Tuning a Minibinder Against Heme Oxygenase

Target, a biliverdin-producing heme oxygenase from Actinomycetes: MTTHVPLSQLIRDASRQQHSDAENSTFIARLMKGELNLAAYTRYFANLSWLYSALENQSVTGTPFPSSENLWDDRLERSDSIRSDLEHLGLTDPDSISPTPAMREYVDHINSLSGRADFRLVAHHYTRYLGDLSGGQAIAALVARHYGATEDQLSFYRFDQIPDLVRFKESYRSILDGLQLTPGERKALVDEVKLAFTFNQRVFEDLRGTEDRASKA

Starting minibinder, 69 residues: HKKTKKELAWDKVVAEIDKQLSVEVKEFNRKFVKGYFAGKKTDEDFFIDWLLFIMDATERFSEELEKVK

Backbone model:
Amino acid sequence: MTTHVPLSQLIRDASRQQHSDAENSTFIARLMKGELNLAAYTRYFANLSWLYSALENQSVTGTPFPSSENLWDDRLERSDSIRSDLEHLGLTDPDSISPTPAMREYVDHINSLSGRADFRLVAHHYTRYLGDLSGGQAIAALVARHYGATEDQLSFYRFDQIPDLVRFKESYRSILDGLQLTPGERKALVDEVKLAFTFNQRVFEDLRGTEDRASKA
Amino acid sequence: HKKTKKELAWDKVVAEIDKQLSVEVKEFNRKFVKGYFAGKKTDEDFFIDWLLFIMDATERFSEELEKVK
Repeated sequence: MTTHVPLSQLIRDASRQQHSDAENSTFIARLMKGELNLAAYTRYFANLSWLYSALENQSVTGTPFPSSENLWDDRLERSDSIRSDLEHLGLTDPDSISPTPAMREYVDHINSLSGRADFRLVAHHYTRYLGDLSGGQAIAALVARHYGATEDQLSFYRFDQIPDLVRFKESYRSILDGLQLTPGERKALVDEVKLAFTFNQRVFEDLRGTEDRASKA
Repeated sequence: HKKTKKELAWDKVVAEIDKQLSVEVKEFNRKFVKGYFAGKKTDEDFFIDWLLFIMDATERFSEELEKVK
């Protein structure tokens, strides 16, 4: 049965969605467009430190999932580069910056999983690290262009210990493609990827409310 | 300190990416609103579609930067 939506409701819904889109533009897109400032970048980056610390401190109880260790490569770890970048941005104690409510929920969720043996951690690993490997240089370049960030403030986006990023990403995707998951586990992994996206977006929404008005010379 | 030819090429690509990002954001918003009115998209879909869009865009822009590195 097809229901007809009154035109006035369609117009109002469109207006609400248009306003929502303007207010719900992700923090990262506004950052990349030069609409924020280096202080806003620093607060975002301090919040990211909580996420990478949670991912990188996950215990190994038994064999990591999958049984190979290639996915959990120490050369991917970002915590040291985040701390170094924050120091060069003028924040010497990043732990003094509390996580936003959404980041706290995200960290709590990651810590609720069963460590590296939990296949669901693959979703969060993929979302952060493959994304960083794939798109990080563009973000770094735009942050440098818009806010004058220096190379010492942007080391997070460089994976200096990985000599061939193209081959590394190919290997990463091969590990994912070779995962031995039941149909139920495959669905759970896909749902977990969606959840990771939702947490990241909610963190960006939390940060939106504290943003300084962007100014660009 | 004068910028090298590589640095100037890099800066030019970054400026082009900056302009292209603005174009693509507007197009994403237009397409999403169209799908929303057609009943094919929900508010929850926006967050997922937006993040996927940004991941795709940043990957493509990073590939352009690799060409002049």

The site is largely helical. Binder helix 1 lies against target Met32, Lys33 and residues from Ala141 to His146. Binder helix 2 runs from target Phe197 and Gln201, past Ala29, to the stretch from Ser134 to Ile139.

All structures and binding outcomes here come from a structure prediction model, not from measurement. Each variant edits binder residues and is compared with the parent, the best design so far.

Problem 1. Binder Phe47, on helix 2, rests against target Gln201. What does Phe47Ile do?

Solution. It ranks far worse, and the parent stays. The variant cannot be placed reliably on the target, so this parent may depend on the ring's broad surface.

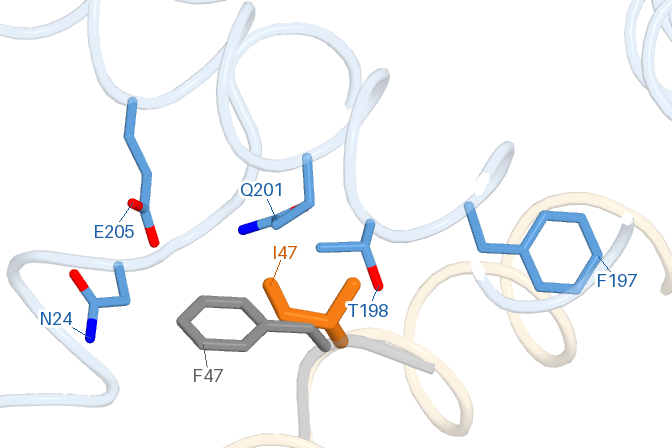
Phe47Ile overlaid on the parent's pose, with the old side chain gray, the new one orange, and target residues including Phe197 and Gln201 blue. Throughout, dashed lines are the polar contacts of just the one model drawn; the text goes by what most predictions agree on, which may be fewer bonds.

Problem 2. Binder Ala15, on helix 1, grazes target Arg145. How does Ala15Val fare?

Solution. Predicted binding is essentially unchanged, and the edit is not kept. Valine also just brushes Arg145, suggesting that its extra bulk lies outside the interface.

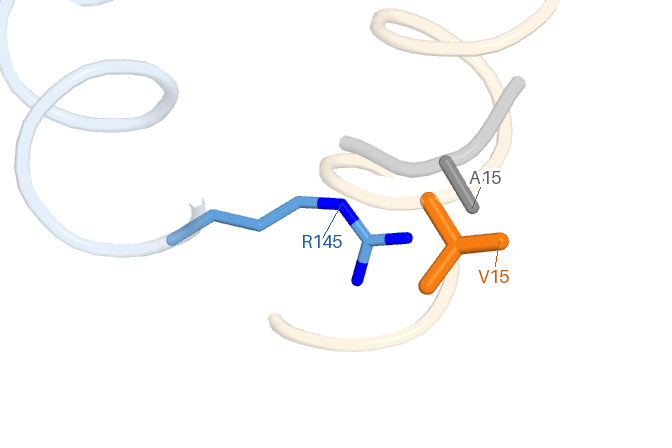
Ala15Val beside target Arg145.

Problem 3. Binder Asp18, on helix 1, touches target Leu142, forms a salt bridge with Arg145 and hydrogen-bonds to His146. What follows from Asp18Glu?

Solution. Computed binding goes down sharply, so Asp18 stays. No dependable pose emerges. Glutamate keeps the charge, but its extra methylene probably pushes the carboxylate out of register with its partners.

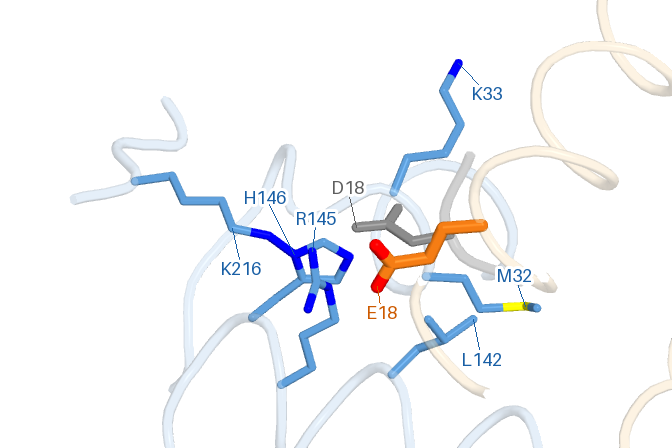
Asp18Glu overlaid on the parent's pose, near target Leu142, Arg145 and His146.

Problem 4. On helix 2, binder Phe47 meets target Gln201, and binder Leu65 meets target Gln137 and Ala138. How does Phe47Tyr + Leu65Val rank?

Solution. The pair ranks far worse and is dropped. Its placement is uncertain. The added hydroxyl may fit poorly, or valine may be too short, but the effects cannot be separated.

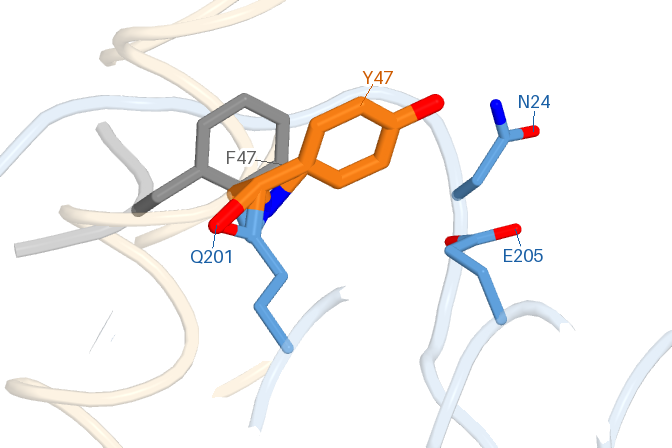
Phe47Tyr with target Asn24, Gln201 and Glu205.

Problem 5. On helix 2, binder Ile48 has no consistent target contact, while binder Ser62 hydrogen-bonds to the backbone of target Ser134, Gly135 and Ala138. What about Ile48Tyr + Ser62Tyr?

Solution. This is predicted to be very harmful, and the parent stands. The model finds no trustworthy arrangement. A ring probably cannot fit where serine approaches the target backbone, though Ile48Tyr may contribute.

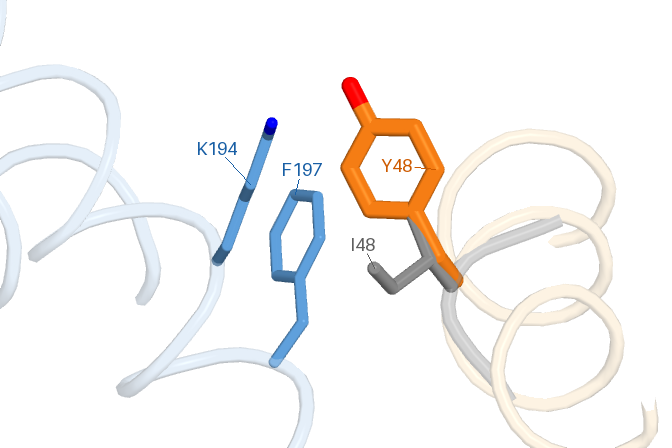
Ile48Tyr overlaid on the parent's pose, near target Lys194 and Phe197.

Problem 6. Also on helix 2, binder Leu52 lacks a regular partner, and binder Glu59 touches target Ser134. What does Leu52Phe + Glu59Leu do?

Solution. Predicted binding is greatly reduced, and neither edit is kept. With the pose unresolved, lost charge at position 59 and added bulk at 52 are both plausible causes.

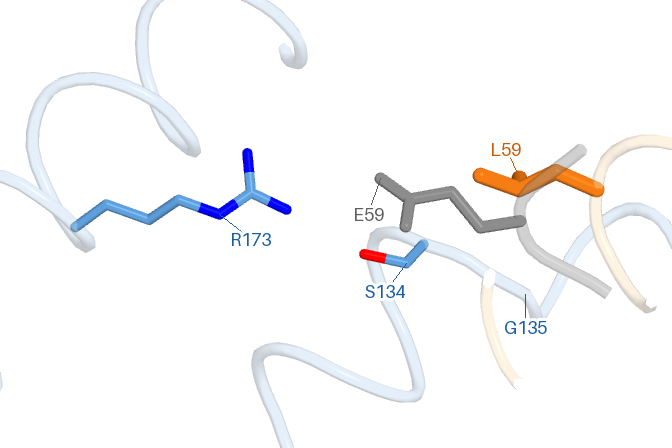
Glu59Leu with target Ser134, Gly135 and Arg173.

Problem 7. Binder Leu21, on helix 1, lies against target Met32 and Lys33. How does Leu21Phe compare?

Solution. It ranks better and becomes the parent. Phe21 retains those contacts and also reaches target Ala29, so the ring likely covers this mostly nonpolar patch more fully.

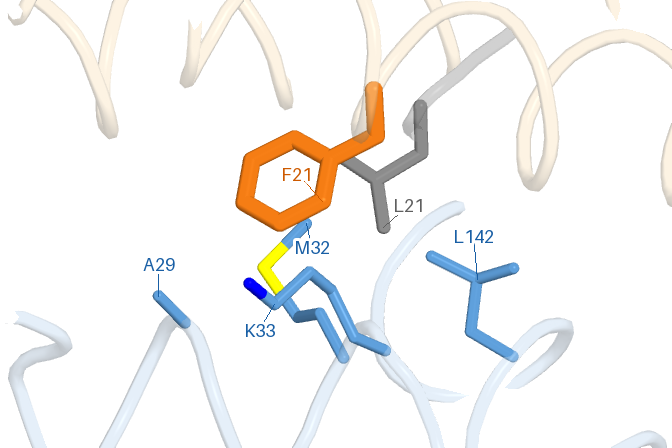
Leu21Phe with target Ala29, Met32, Lys33 and Leu142.

Problem 8. Binder Ile54, on helix 2, sits against target Ile28. What happens with Ile54Glu?

Solution. The edit is expected to hurt badly and is discarded. No reliable complex is predicted, probably because a carboxylate would give up water to face a hydrocarbon that offers nothing in return.

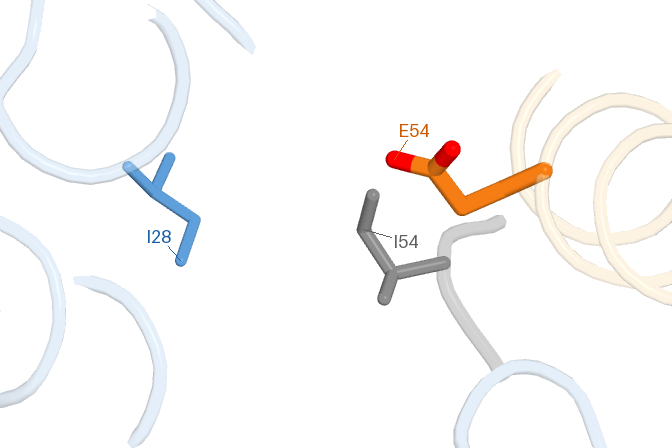
Ile54Glu beside target Ile28.

Problem 9. Binder Phe47 still touches target Gln201. What does Phe47Ile do in the current parent?

Solution. Predicted binding is improved, and the edit is carried forward. Ile47 contacts target Phe197 as well as Gln201. Only Leu21Phe distinguishes this variant from the first, so Phe21 may steady the complex enough for isoleucine to settle in. An edit's value can depend on the rest of the sequence.

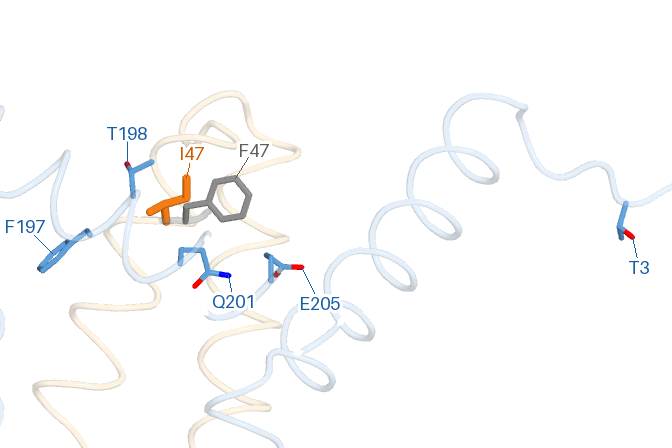
Phe47Ile with target Phe197, Thr198, Gln201 and Glu205.

Problem 10. Binder Ile54 contacts target Ile28. How does Ile54Leu fare?

Solution. Computed binding drops steeply, so Ile54 remains. The variant has no well-defined placement. Because leucine is also nonpolar, this position seems to need isoleucine's particular branching.

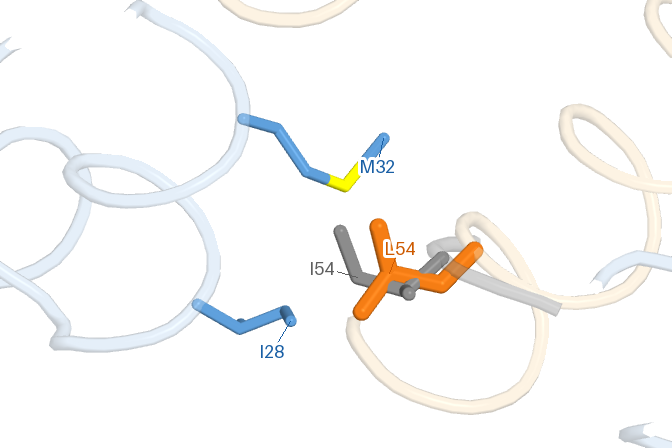
Ile54Leu overlaid on the parent's pose, near target Ile28 and Met32.

Problem 11. Binder Val33, on helix 1, leans on target Arg16. What is the effect of Val33Asn?

Solution. It is predicted to be helpful and joins the parent. Asn33 leaves Arg16 and only skims target His19. A polar residue may suit this edge, but the contacts do not explain the gain.

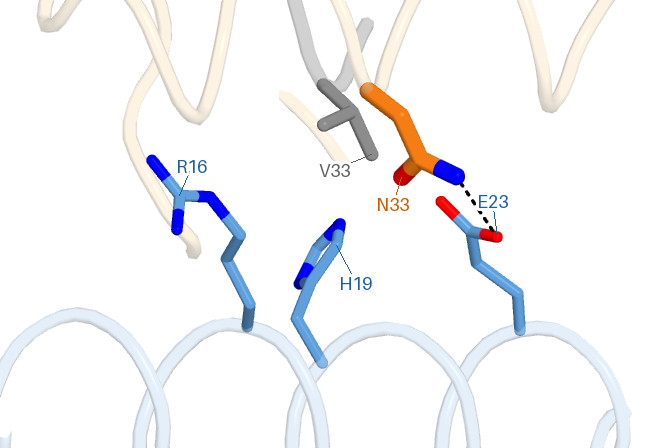
Val33Asn with target Arg16, His19 and Glu23.

Problem 12. Binder Glu59 touches target Ser134 and now forms a salt bridge with target Arg173. How does Glu59Tyr rank?

Solution. It ranks far worse and is set aside. Tyr59 keeps the Ser134 contact but loses the salt bridge. The cost may come from the missing negative charge or the ring's bulk.

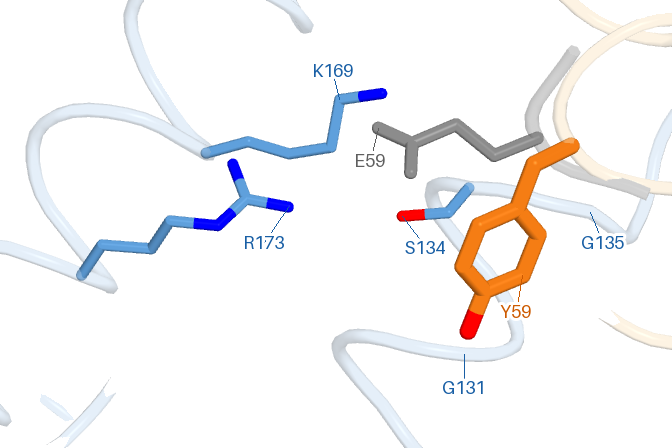
Glu59Tyr with target Ser134, Lys169 and Arg173.

Problem 13. Binder Ile17, on helix 1, meets target Leu142, and binder Met55, on helix 2, meets target Phe197. What does Ile17Trp + Met55Val do?

Solution. Predicted binding is strongly reduced, leaving the parent in place. The model cannot settle on a pose. Tryptophan may crowd Leu142, or valine may fall short of Phe197; neither edit is tested alone.

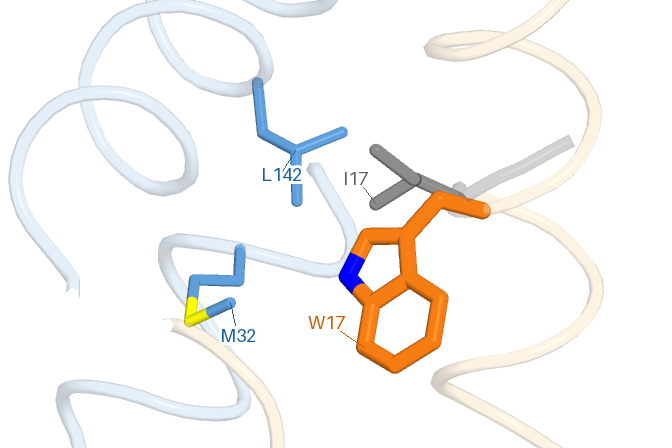
Ile17Trp with target Met32 and Leu142.

Problem 14. Binder Phe37, on helix 1, touches target Arg16, and binder Leu51, on helix 2, touches target Phe197 and Phe204. What about Phe37Lys + Leu51His?

Solution. Computed binding goes up, and both edits are kept. Lys37 makes no lasting target contact. His51 lies against target Phe197, Asn200 and Gln201, hydrogen-bonding to Asn200 and the Phe197 backbone. These bonds could explain the gain, but so could placing lysine at a possibly exposed position.

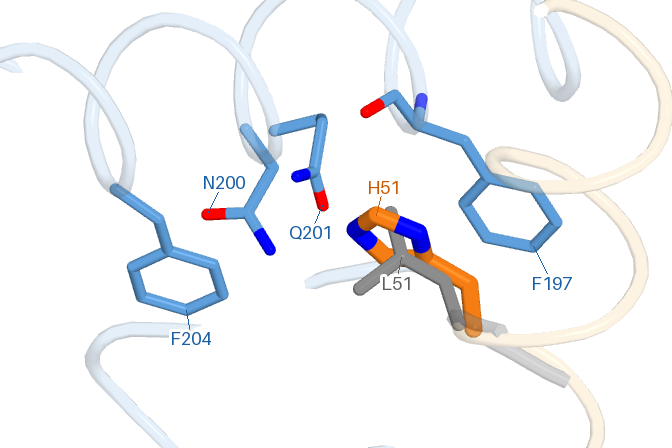
Leu51His with target Phe197, Asn200, Gln201 and Phe204.

Problem 15. On helix 2, binder Trp50 covers target Thr26, Ile28 and Ala29 and hydrogen-bonds to Thr26, while binder Ala57 has no stable target contact. How does Trp50Phe + Ala57Val compare?

Solution. The pair is predicted to be harmless, but is not adopted. Phe50 keeps the packing without the hydrogen bond, Val57 stays clear of the target, and binder Ile17 gains contact with target Ala138. Aromatic packing may matter more than the bond, although compensation is possible.

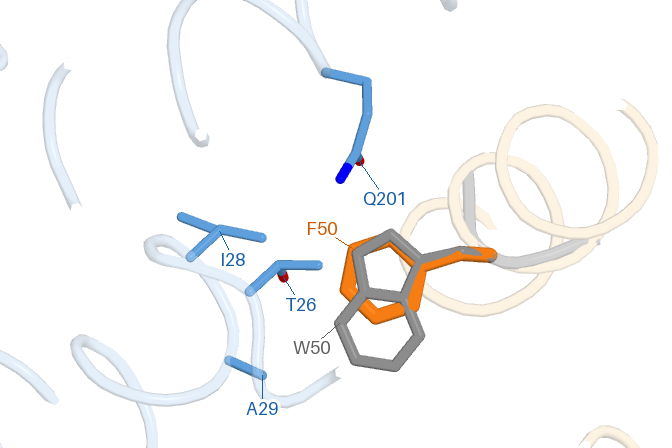
Trp50Phe with target Thr26, Ile28 and Ala29.

Problem 16. Binder Glu59 still touches target Ser134 and pairs with target Arg173. What does Glu59Asp do?

Solution. Predicted binding is about the same, and Glu59 stays. Asp59 touches Ser134 without the salt bridge, so that bridge seems dispensable. Set beside the leucine and tyrosine variants, this suggests that a modestly sized acidic side chain is what counts.

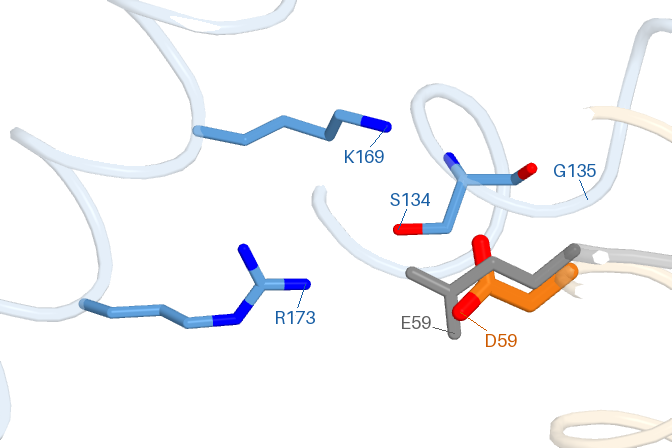
Glu59Asp with target Ser134, Lys169 and Arg173.

The best design carries Leu21Phe + Val33Asn + Phe37Lys + Phe47Ile + Leu51His. It ranks far better than the start, and its interface is predicted with confidence.

Final sequence: HKKTKKELAWDKVVAEIDKQFSVEVKEFNRKFNKGYKAGKKTDEDFIIDWHLFIMDATERFSEELEKVK

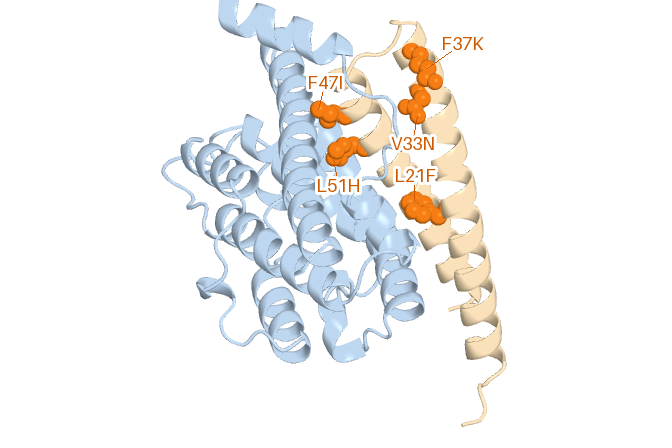
The final complex, with the target pale blue, the binder pale orange, and side chains that differ from the start as orange spheres.

On binder helix 1, the predictions favor phenylalanine at 21 against target Ala29, Met32 and Lys33, and the short acid Asp18 facing target Arg145 and His146. They also favor polar residues at binder positions 33 and 37, the latter judged only together with His51.

On binder helix 2, they favor isoleucine at 54 against target Ile28, an aromatic ring at 50 and an acid at 59. Around target Phe197 and Gln201, they favor binder Ile47 once Phe21 is present, and a hydrogen-bonding His51 in combination with Lys37. Paired edits give weaker support for retaining binder Ile17, Met55, Leu65 and the small Ser62.

The predictions argue against lengthening binder Asp18, adding charge or shifting the branch at 54, and placing a bulky ring at 59 or, less certainly, at 17 or 62. At the close-fitting positions, shape appears to matter as much as chemical class.